Target, the IRS-type PTB domain of human Dok-7: RYALGEVHRFHVTVAPGTKLESGPATLHLCNDVLVLARDIPPAVTGQWKLSDLRRYGAVPSGFIFEGGTRCGYWAGVFFLSSAEGEQISFLFDCIVRGISPTKGPF

Starting antibody Fv, numbered sequentially along each chain: VH: QVQLQESGPGLVKPSQTLSLTCSFSGFSLSNPNVEVGWIRQPSGKGLEWLAHINGNGDTDYNPSLKSRLTISKDTSKNQVSLKITSVTAADTAVYFCAHLKSYPRYLKYWGQGTLVTVSS VL: DIQMTQSTSSLSASVGDRVTITCRASQSINNILNWYQQKPGKAVKLLIYYASKLNSGVPSRFSGSGSGTDYTLTISSLQQEDFATYFCQQGFGSHFTFGQGTKLEIK

Predicted complex (target, then binder):
Amino acid sequence: RYALGEVHRFHVTVAPGTKLESGPATLHLCNDVLVLARDIPPAVTGQWKLSDLRRYGAVPSGFIFEGGTRCGYWAGVFFLSSAEGEQISFLFDCIVRGISPTKGPF
Amino acid sequence: QVQLQESGPGLVKPSQTLSLTCSFSGFSLSNPNVEVGWIRQPSGKGLEWLAHINGNGDTDYNPSLKSRLTISKDTSKNQVSLKITSVTAADTAVYFCAHLKSYPRYLKYWGQGTLVTVSS
Amino acid sequence: DIQMTQSTSSLSASVGDRVTITCRASQSINNILNWYQQKPGKAVKLLIYYASKLNSGVPSRFSGSGSGTDYTLTISSLQQEDFATYFCQQGFGSHFTFGQGTKLEIK
């Protein structure tokens, strides 16, 4: 169990081909909520609960996550370009498992 | 180190239910980022994915076999089970379980496989 | 479902040859394409993941390339131990599919 209320931010680029607006964005992770926000002009463009995701993980070019039927309108596979994909994945794992980010699952 | 081992009945008669168990160590099914899947290979043929299950209990099944397949897990025992109902000779195969990395979705560690023969 | 096609089911080659095995997807799979090696009586071994990433412990003579729908596995200088069956597999969809396999045999 680790502290709730921390906000983690990652600058990403949303890949085209989904219902999300492509381009520069910020991924916000607070507790179990993932928020994707366009940087300019600032606006929330998508929101998910981590517990509603079917799958997620890092790829060499960034990070991918998949919302299933529990995500409703936001179901789908979403691709984010980032140099920090492994860091995002590690944080997701910690939050889902209730483990401190400083200890990690390995 | 990650290890997986399949166990099964060896021989099953037609129309019966085939039950397989995958026992694993070196990882846990405590979150959705890790999955265990089942793959089979009939003699002299290719690989056919059957099903997988993640830490949240989300399941995916091969749609051509979905009506006959049930995958389940026991996280505390580090086990995943697969049942196949109403088996026929077409279900004769080597059955593998494997550790799946959720993304970029690859089967990193495989068990050695267990042969199941469906014969009267 | 996304179909994976390995157009060559069997390929003959000699030790030292450069060998290329191809795999085509029925739609774009965003490089979520993996290559596996299977020898008789042995566990299946992951060679390449994410189209081009070499799995730990796999010799550097193995490489992967491609994008979109067309992918290749290359063995730069074939060794005796490389005679095996090679499968591609897509992980892009929720339902995994494998190519039918390419058996690499001694010429």

Every structure and every effect on binding reported here came from computation, not from an experiment.

## Step 1: VH position 30

VH p.Ser30Asp put an acid at a CDR-H1 position that had no steady contact with the target. The variant was predicted to perform worse than the starting Fv, which remained the working design. It could not be placed on the target reliably, so no contacts were available to explain the loss.

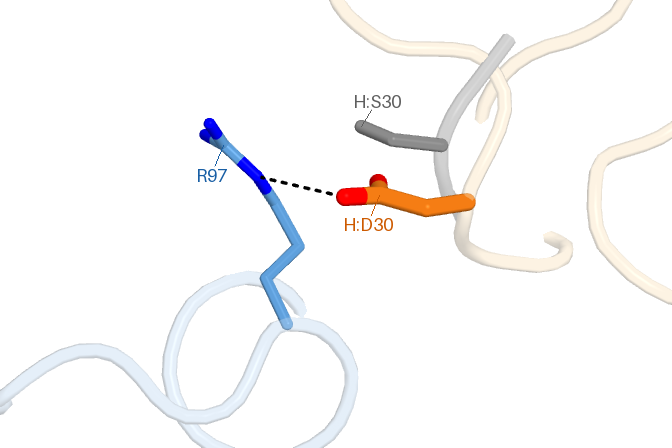
VH p.Ser30Asp near target Arg97, with the old side chain in gray, the new one in orange and the target residue in blue. These views use one predicted model apiece and draw its polar contacts as dashes; only those that persist from model to model count as bonds in the text.

## Step 2: VL position 94

VL p.Ser94Leu replaced a CDR-L3 serine that grazed target Glu66. The computed verdict was an impaired binder, and the mutation was dropped. The binding pose was uncertain, though a purely hydrophobic side chain may have been a poor neighbour for the glutamate.

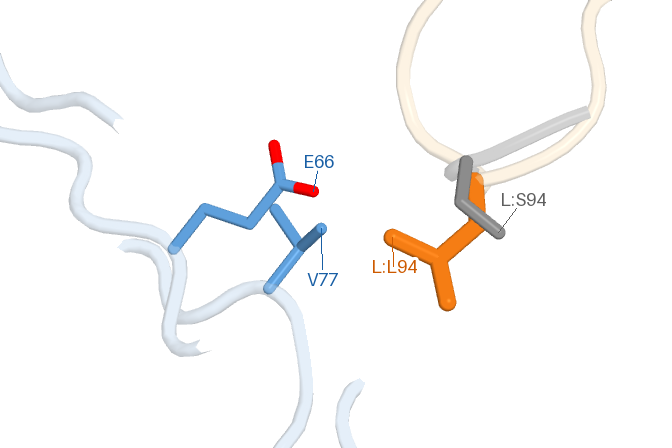
VL p.Ser94Leu near target Glu66 and Val77, with the old binder overlaid on the new pose.

## Step 3: VH 31 and 104, VL 55

VH p.Asn31Gly + VH p.Pro104Arg + VL p.Asn55Gln changed three loops. VH Asn31 had brushed target Tyr56, Val96 and Arg97, VH Pro104 had rested on target Val59, and VL Asn55 had no regular partner. According to the prediction, the binder held the target no better or worse, and the set was not kept. VH Arg104 only grazed target Ala58, and the other new residues made no steady contact. A new hydrogen bond from VH Asn33 to the target Tyr56 backbone may have helped offset packing lost by VH Tyr103.

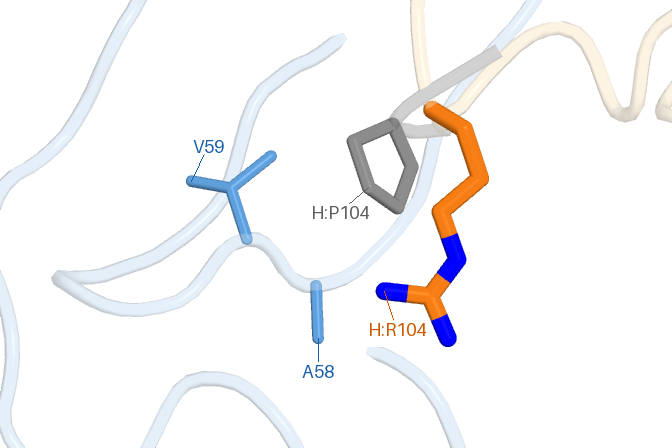
VH p.Pro104Arg beside target Ala58 and Val59.

## Step 4: VH 31, 32 and 52

VH p.Asn31Gln + VH p.Pro32Tyr + VH p.His52Tyr replaced the same lightly touching asparagine, a proline lying against target Val96, and a histidine hydrogen-bonded to target Arg55. Afterwards the modelled binder held on about as tightly as the working design, which was retained. VH Gln31 grazed target Arg97, VH Tyr32 kept the Val96 contact, and VH Tyr52 found no partner. The histidine's bond therefore seemed dispensable in this pose.

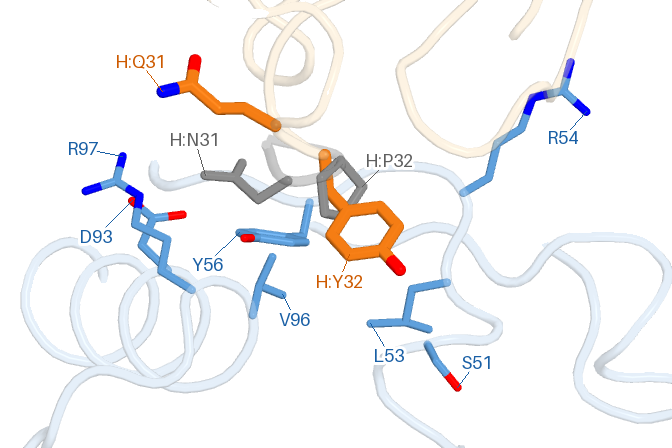
VH p.Asn31Gln + VH p.Pro32Tyr near target Tyr56, Asp93, Val96 and Arg97.

## Step 5: VL position 94

VL p.Ser94Tyr put an aromatic ring in place of the serine that skimmed target Glu66. Expected binding was on par with the working design, and the mutation was not adopted. The tyrosine hydrogen-bonded to target Arg54 and lay against Gly76, but VH Asp60 lost its salt bridges to target Arg54 and Arg55, perhaps an even trade. Since tyrosine fitted, size alone was unlikely to explain the leucine result.

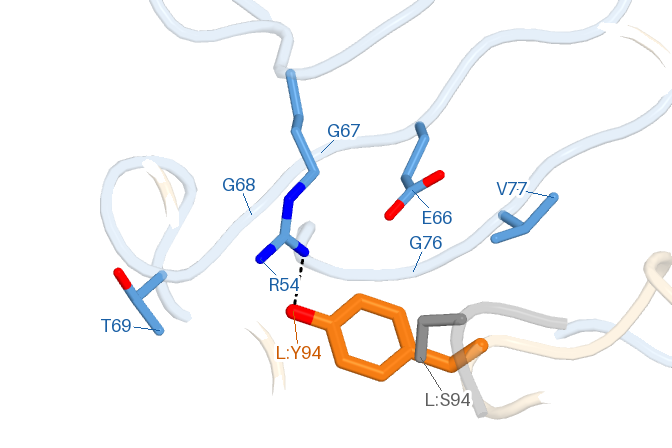
VL p.Ser94Tyr near target Arg54, Glu66 and Gly76, with the old binder overlaid on the new pose.

## Step 6: VH 100 and 108, VL 53

VH p.Leu100Ser + VH p.Lys108Ala + VL p.Lys53Arg altered two CDR-H3 residues without steady contacts and a CDR-L2 lysine resting on target Pro60. Predicted binding stayed put, as did the working design. The new VH residues remained unengaged, and VL Arg53 met Pro60 as the lysine had, probably because both offer a long aliphatic stem.

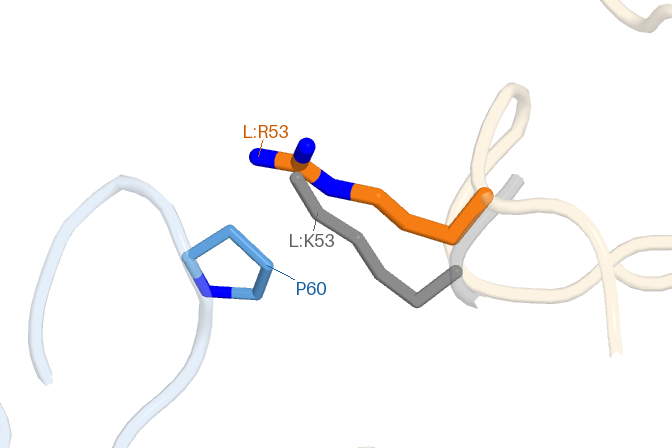
VL p.Lys53Arg beside target Pro60.

## Step 7: VH position 32

VH p.Pro32Gly removed the CDR-H1 ring that sat against target Val96. The variant was predicted to perform better and became the working design. The glycine only brushed target Arg55 and Tyr56, and VH His52 lost its bond to Arg55, so the contacts did not explain the gain. Freeing the backbone from proline's constraint may have let the loop settle more comfortably.

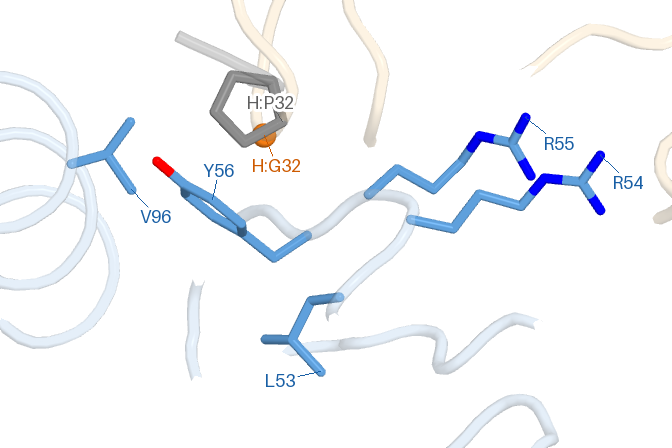
VH p.Pro32Gly near target Arg55, Tyr56 and Val96.

## Step 8: VH 32 and 60, VL 53

VH p.Gly32Val + VH p.Asp60Glu + VL p.Lys53Ile replaced the new glycine, an aspartate paired with target Arg54 and Arg55, and the lysine on target Pro60. The computation returned an impaired binder, and the set was discarded. VH Val32 leaned on target Tyr56, and VL Ile53 kept the Pro60 contact. VH Glu60 still paired with the arginines but came close to target Glu66. Repulsion there, or the loss of glycine's flexibility, could have been responsible.

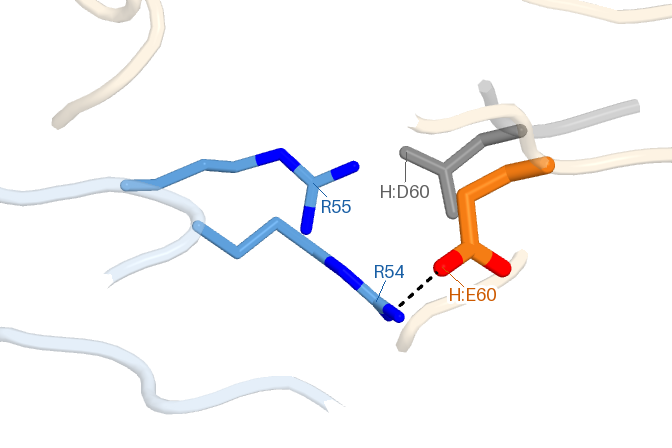
VH p.Asp60Glu with target Arg54 and Arg55.

## Step 9: VL position 30

VL p.Asn30Tyr enlarged a CDR-L1 residue that had no steady target contact in the working design. According to the prediction, it made the binder worse at holding the target, and it was dropped. The tyrosine found no partner either. Although CDR-H1 gained contacts, VH Pro104 and VL Tyr50 both came off target Val59, suggesting an indirect cost at that hydrophobic spot.

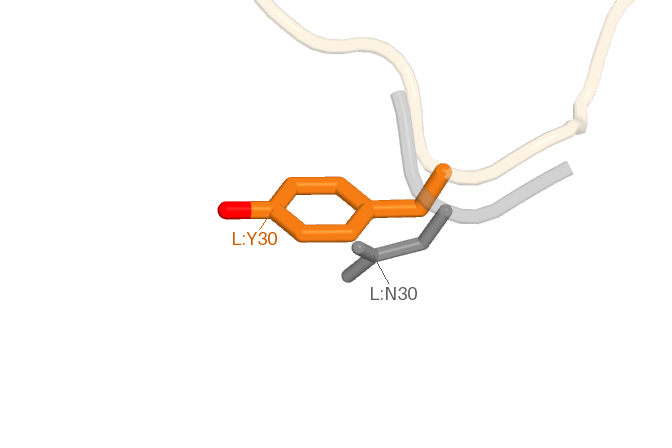
VL p.Asn30Tyr, with no target residue near enough to be drawn.

## Step 10: VH 101 and 106, VL 96

VH p.Lys101His + VH p.Tyr106Gly + VL p.Phe96Glu changed residues in CDR-H3 and CDR-L3, none in steady contact with the target. Afterwards the binder was predicted to hold on far more tightly, and it became the working design.

The pose shifted, and VL Glu96 formed salt bridges with target Arg54 and Arg55, which VH Asp60 gave up. VH Glu35 gained a salt bridge to target Arg54, and VH Asn33 engaged target Tyr56. The two new VH residues remained out of contact. A carboxylate facing adjacent arginines was a plausible source of the gain, but this step alone could not separate the mutations.

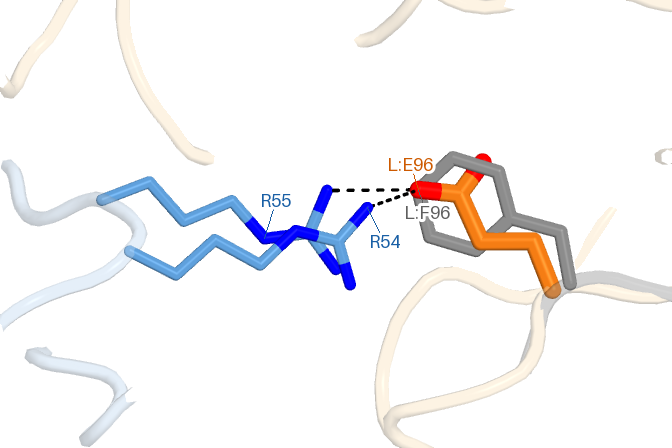
VL p.Phe96Glu with target Arg54 and Arg55, with the old binder overlaid on the new pose.

## Step 11: VH 32, 52 and 58

VH p.Gly32Gln + VH p.His52Trp + VH p.Asp58Asn came next. On the target, the glycine had brushed Arg54 and Val96, the histidine had hydrogen-bonded to and lain against Arg54, and the aspartate had touched Gly68 and bonded to Thr69. Expected binding was weaker, and the set was rejected. VH Gln32 reached target Val96 and the Leu50 backbone, VH Trp52 met Arg54 without a hydrogen bond, and VH Asn58 switched to the backbone of target Asp52 and Leu53. VH Asn54 and Asn56 also lost contacts, so a disturbed CDR-H2 network was a likely cause.

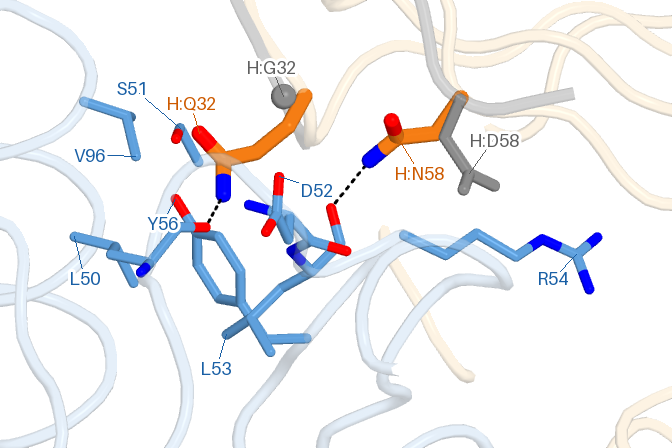
VH p.Gly32Gln + VH p.Asp58Asn near target Leu50, Asp52, Leu53 and Val96.

## Step 12: VH position 54

VH p.Asn54Ser shortened a CDR-H2 residue that hydrogen-bonded to the backbone of target Leu53 and Arg54. Predicted binding went down, and the asparagine stayed. The serine only skimmed Arg54, presumably because its hydroxyl could not match the amide's reach and bonding geometry.

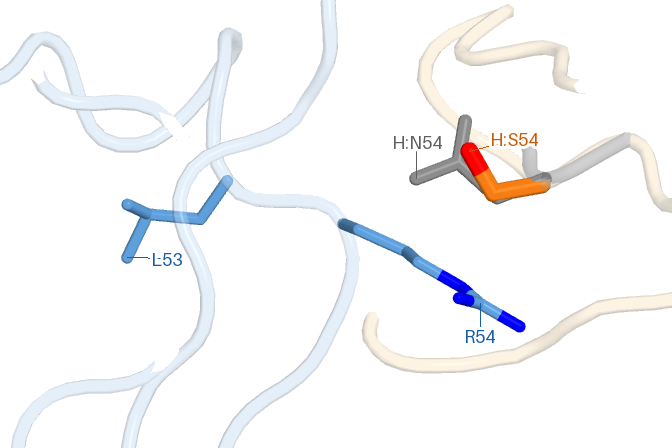
VH p.Asn54Ser beside target Leu53 and Arg54.

## Step 13: VH position 103

VH p.Tyr103Glu replaced the CDR-H3 ring that lay across target Arg55, Tyr56 and Ile64. The variant was predicted to perform worse than the working design and was set aside. The glutamate merely grazed target Ala58, and VH Pro104 left target Val59. Despite the nearby arginine, this patch seemed to need a broad packing surface more than another acid.

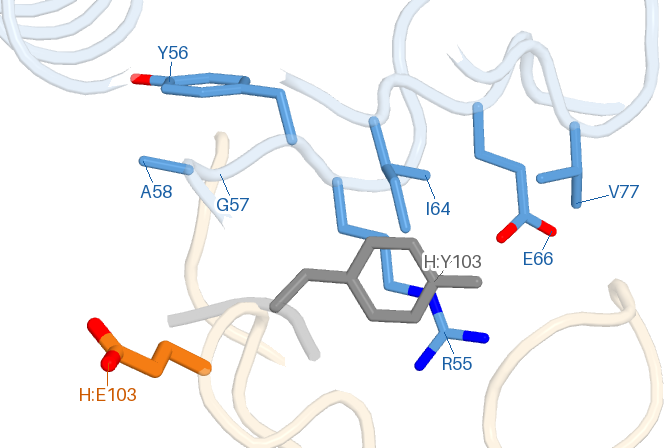
VH p.Tyr103Glu near target Arg55, Tyr56, Ala58 and Ile64.

## Step 14: VH 56 and 60, VL 30

VH p.Asn56Asp + VH p.Asp60Asn + VL p.Asn30Tyr changed an asparagine bonded to target Ser51 and Arg70, an aspartate against target Thr69, and an asparagine now against target Phe79. The computed verdict was an impaired binder, so the working design stood. VH Asp56 lost the bond to the Ser51 backbone, plausibly because a carboxylate cannot donate one. VH Asn60 and VL Tyr30 kept their packing, and the tyrosine added a bond to the target Gly17 backbone. Elsewhere VL Phe92 came off Phe79, and no single mutation could be blamed.

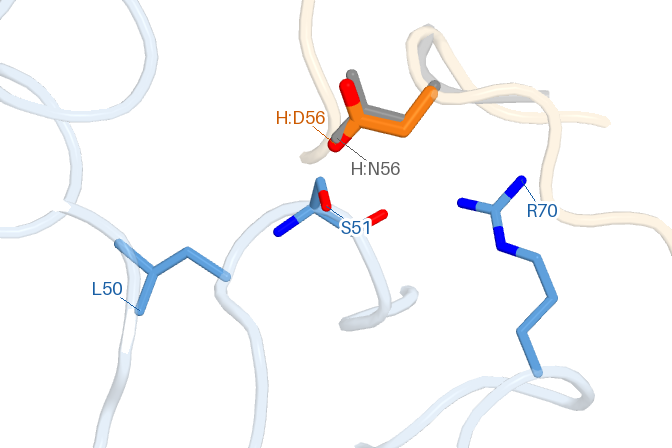
VH p.Asn56Asp near target Leu50, Ser51 and Arg70.

## Step 15: VL position 96

VL p.Glu96Phe restored the original residue in place of the glutamate paired with target Arg54 and Arg55. In the prediction this made the binder worse at holding the target, and the glutamate was kept. The ring lay against Arg55 but offered no charge, and VH Glu35 and His52 also lost their hold on Arg54. This single reversion supported a role for VL Glu96 in the gain at step 10.

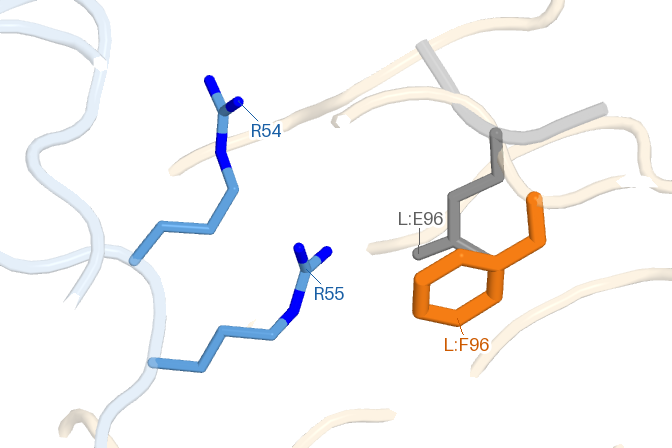
VL p.Glu96Phe with target Arg54 and Arg55.

## Step 16: VH position 100

VH p.Leu100Ser shrank a leucine that, in the current pose, touched target Arg55. The modelled binder then held on about as tightly as the working design, which was left unchanged. The serine made no steady contact, and VH Glu35 lost its salt bridge to Arg55. New bonds from VH Ser102 and Tyr103 to the target Tyr56 backbone may have compensated.

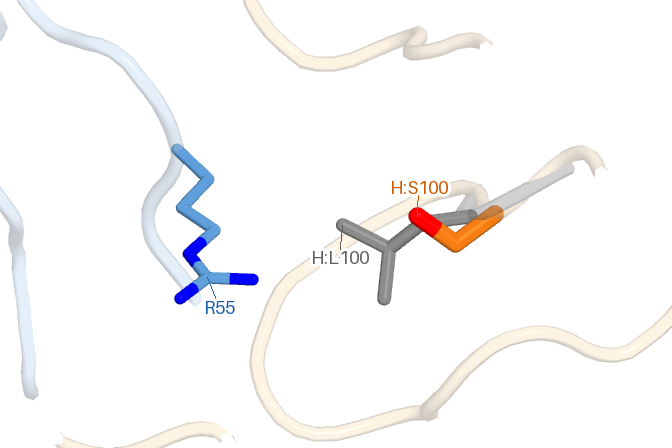
VH p.Leu100Ser beside target Arg55.

## Step 17: VL 53, 91 and 94

VL p.Lys53Tyr + VL p.Gly91Tyr + VL p.Ser94Asp replaced a lysine grazing target Pro60 and two residues whose backbones bonded to target Arg55 and Arg54, respectively. The variant was expected to bind more weakly and was not kept. The tyrosines rested on Pro60 and Arg55, and both backbone bonds survived. VL Asp94 paired with Arg54 but sat near target Glu66. The pose shifted and VH Glu35 lost both arginines, so repulsion or displacement may have outweighed the added contacts.

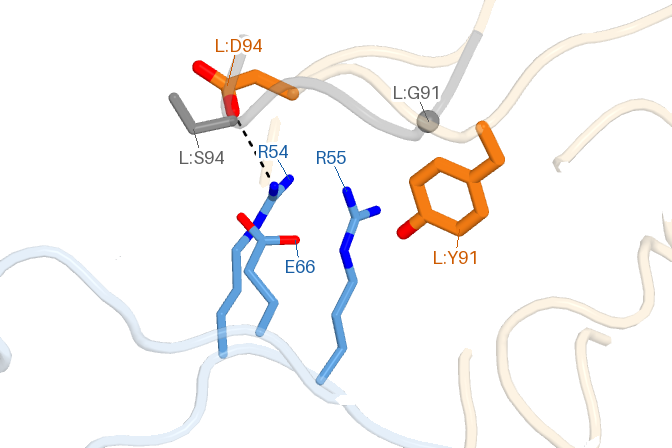
VL p.Gly91Tyr + VL p.Ser94Asp near target Arg54, Arg55 and Glu66.

## Step 18: VH 32 and 101, VL 96

VH p.Gly32Pro + VH p.His101Lys + VL p.Glu96Phe restored three starting residues. The glycine had brushed target Arg54 and Val96, the histidine had no steady partner, and the glutamate had bridged target Arg54 and Arg55. Predicted binding went down sharply, and the reversions were discarded. VH Pro32 lay against target Tyr56 and Val96, while VH Lys101 and VL Phe96 made no steady contact. The pose shifted and some starting contacts returned, including VH Asp58 with target Arg70. The large drop was consistent with losing the benefits of both VH Gly32 and VL Glu96.

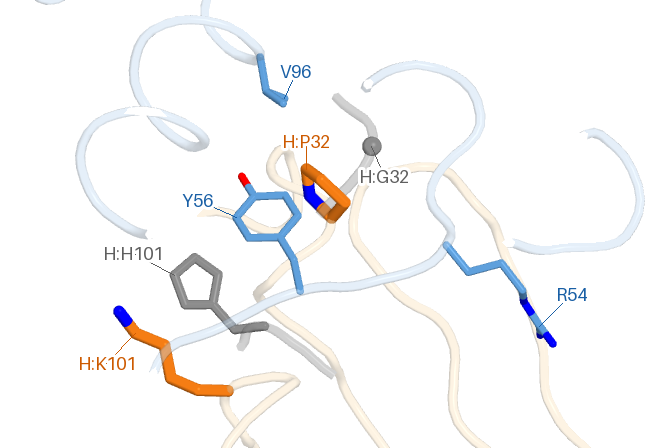
VH p.Gly32Pro + VH p.His101Lys with target Arg54, Tyr56 and Val96.

## Step 19: VH 34, 102 and 108

VH p.Val34Ser + VH p.Ser102Gly + VH p.Lys108Ala trimmed three side chains that lacked steady target contacts. The variant was predicted to perform slightly better and became the working design. Of the new residues, only VH Gly102 touched the target, lightly, at Arg55 and Tyr56. Its neighbour VH Tyr103 gained a hydrogen bond to target Arg55, a backbone-to-backbone bond with Tyr56 and contact with Gly57, while VH Glu35 lost its salt bridge to Arg55. A more pliable CDR-H3 may have seated the tyrosine better, though no mutation was tested alone.

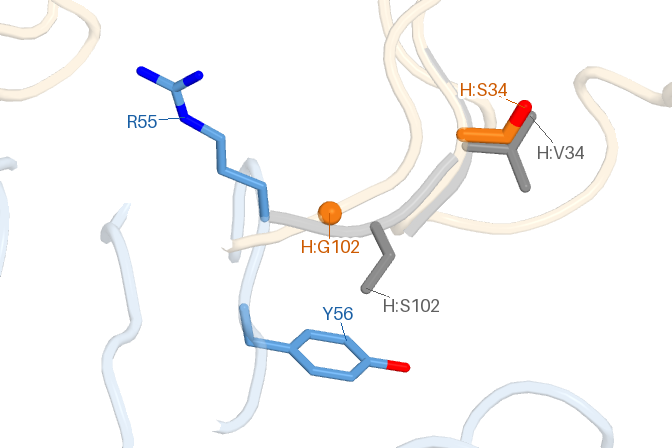
VH p.Val34Ser + VH p.Ser102Gly with target Arg55 and Tyr56.

## The final design

The best design was the one from step 19, predicted to bind far better than the start and modelled with a confident interface. It carried VH p.Pro32Gly + VH p.Val34Ser + VH p.Lys101His + VH p.Ser102Gly + VH p.Tyr106Gly + VH p.Lys108Ala + VL p.Phe96Glu.

Final sequence: VH: QVQLQESGPGLVKPSQTLSLTCSFSGFSLSNGNSEVGWIRQPSGKGLEWLAHINGNGDTDYNPSLKSRLTISKDTSKNQVSLKITSVTAADTAVYFCAHLHGYPRGLAYWGQGTLVTVSS VL: DIQMTQSTSSLSASVGDRVTITCRASQSINNILNWYQQKPGKAVKLLIYYASKLNSGVPSRFSGSGSGTDYTLTISSLQQEDFATYFCQQGFGSHETFGQGTKLEIK

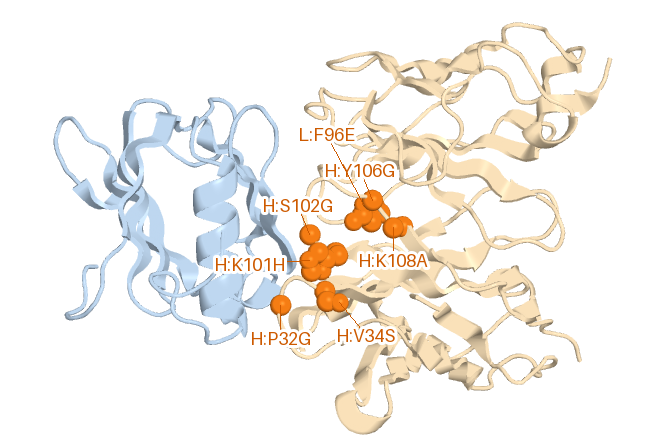
The final complex, with the target in pale blue, the binder in pale orange and side chains that differ from the start as orange spheres.

## What the predictions favored

The predictions favored a binder organized around the target strand bearing Arg54, Arg55 and Tyr56. Glutamate at VL 96 paired with both arginines, supported at Arg54 by VH Glu35 and His52. Tyrosine at VH 103 covered the strand and neighbouring target Ile64. In CDR-H2, asparagine at VH 54 suited the exposed target backbone, and combined mutations suggested keeping VH Asn56 and Asp58 too. Glycine was preferred at VH 32. Hydrophobic contacts completed the site, with VH Pro104 and VL Tyr50 on target Val59, and VL Ile32 and Phe92 on target Phe79.

The predictions disfavored phenylalanine at VL 96, serine at VH 54, leucine at VL 94 and tyrosine at VL 30. Negative charge needed precise placement: acids at VH 30 and VH 103 lowered predicted binding, as did the combinations that put a new acid near target Glu66 from VH 60 or VL 94.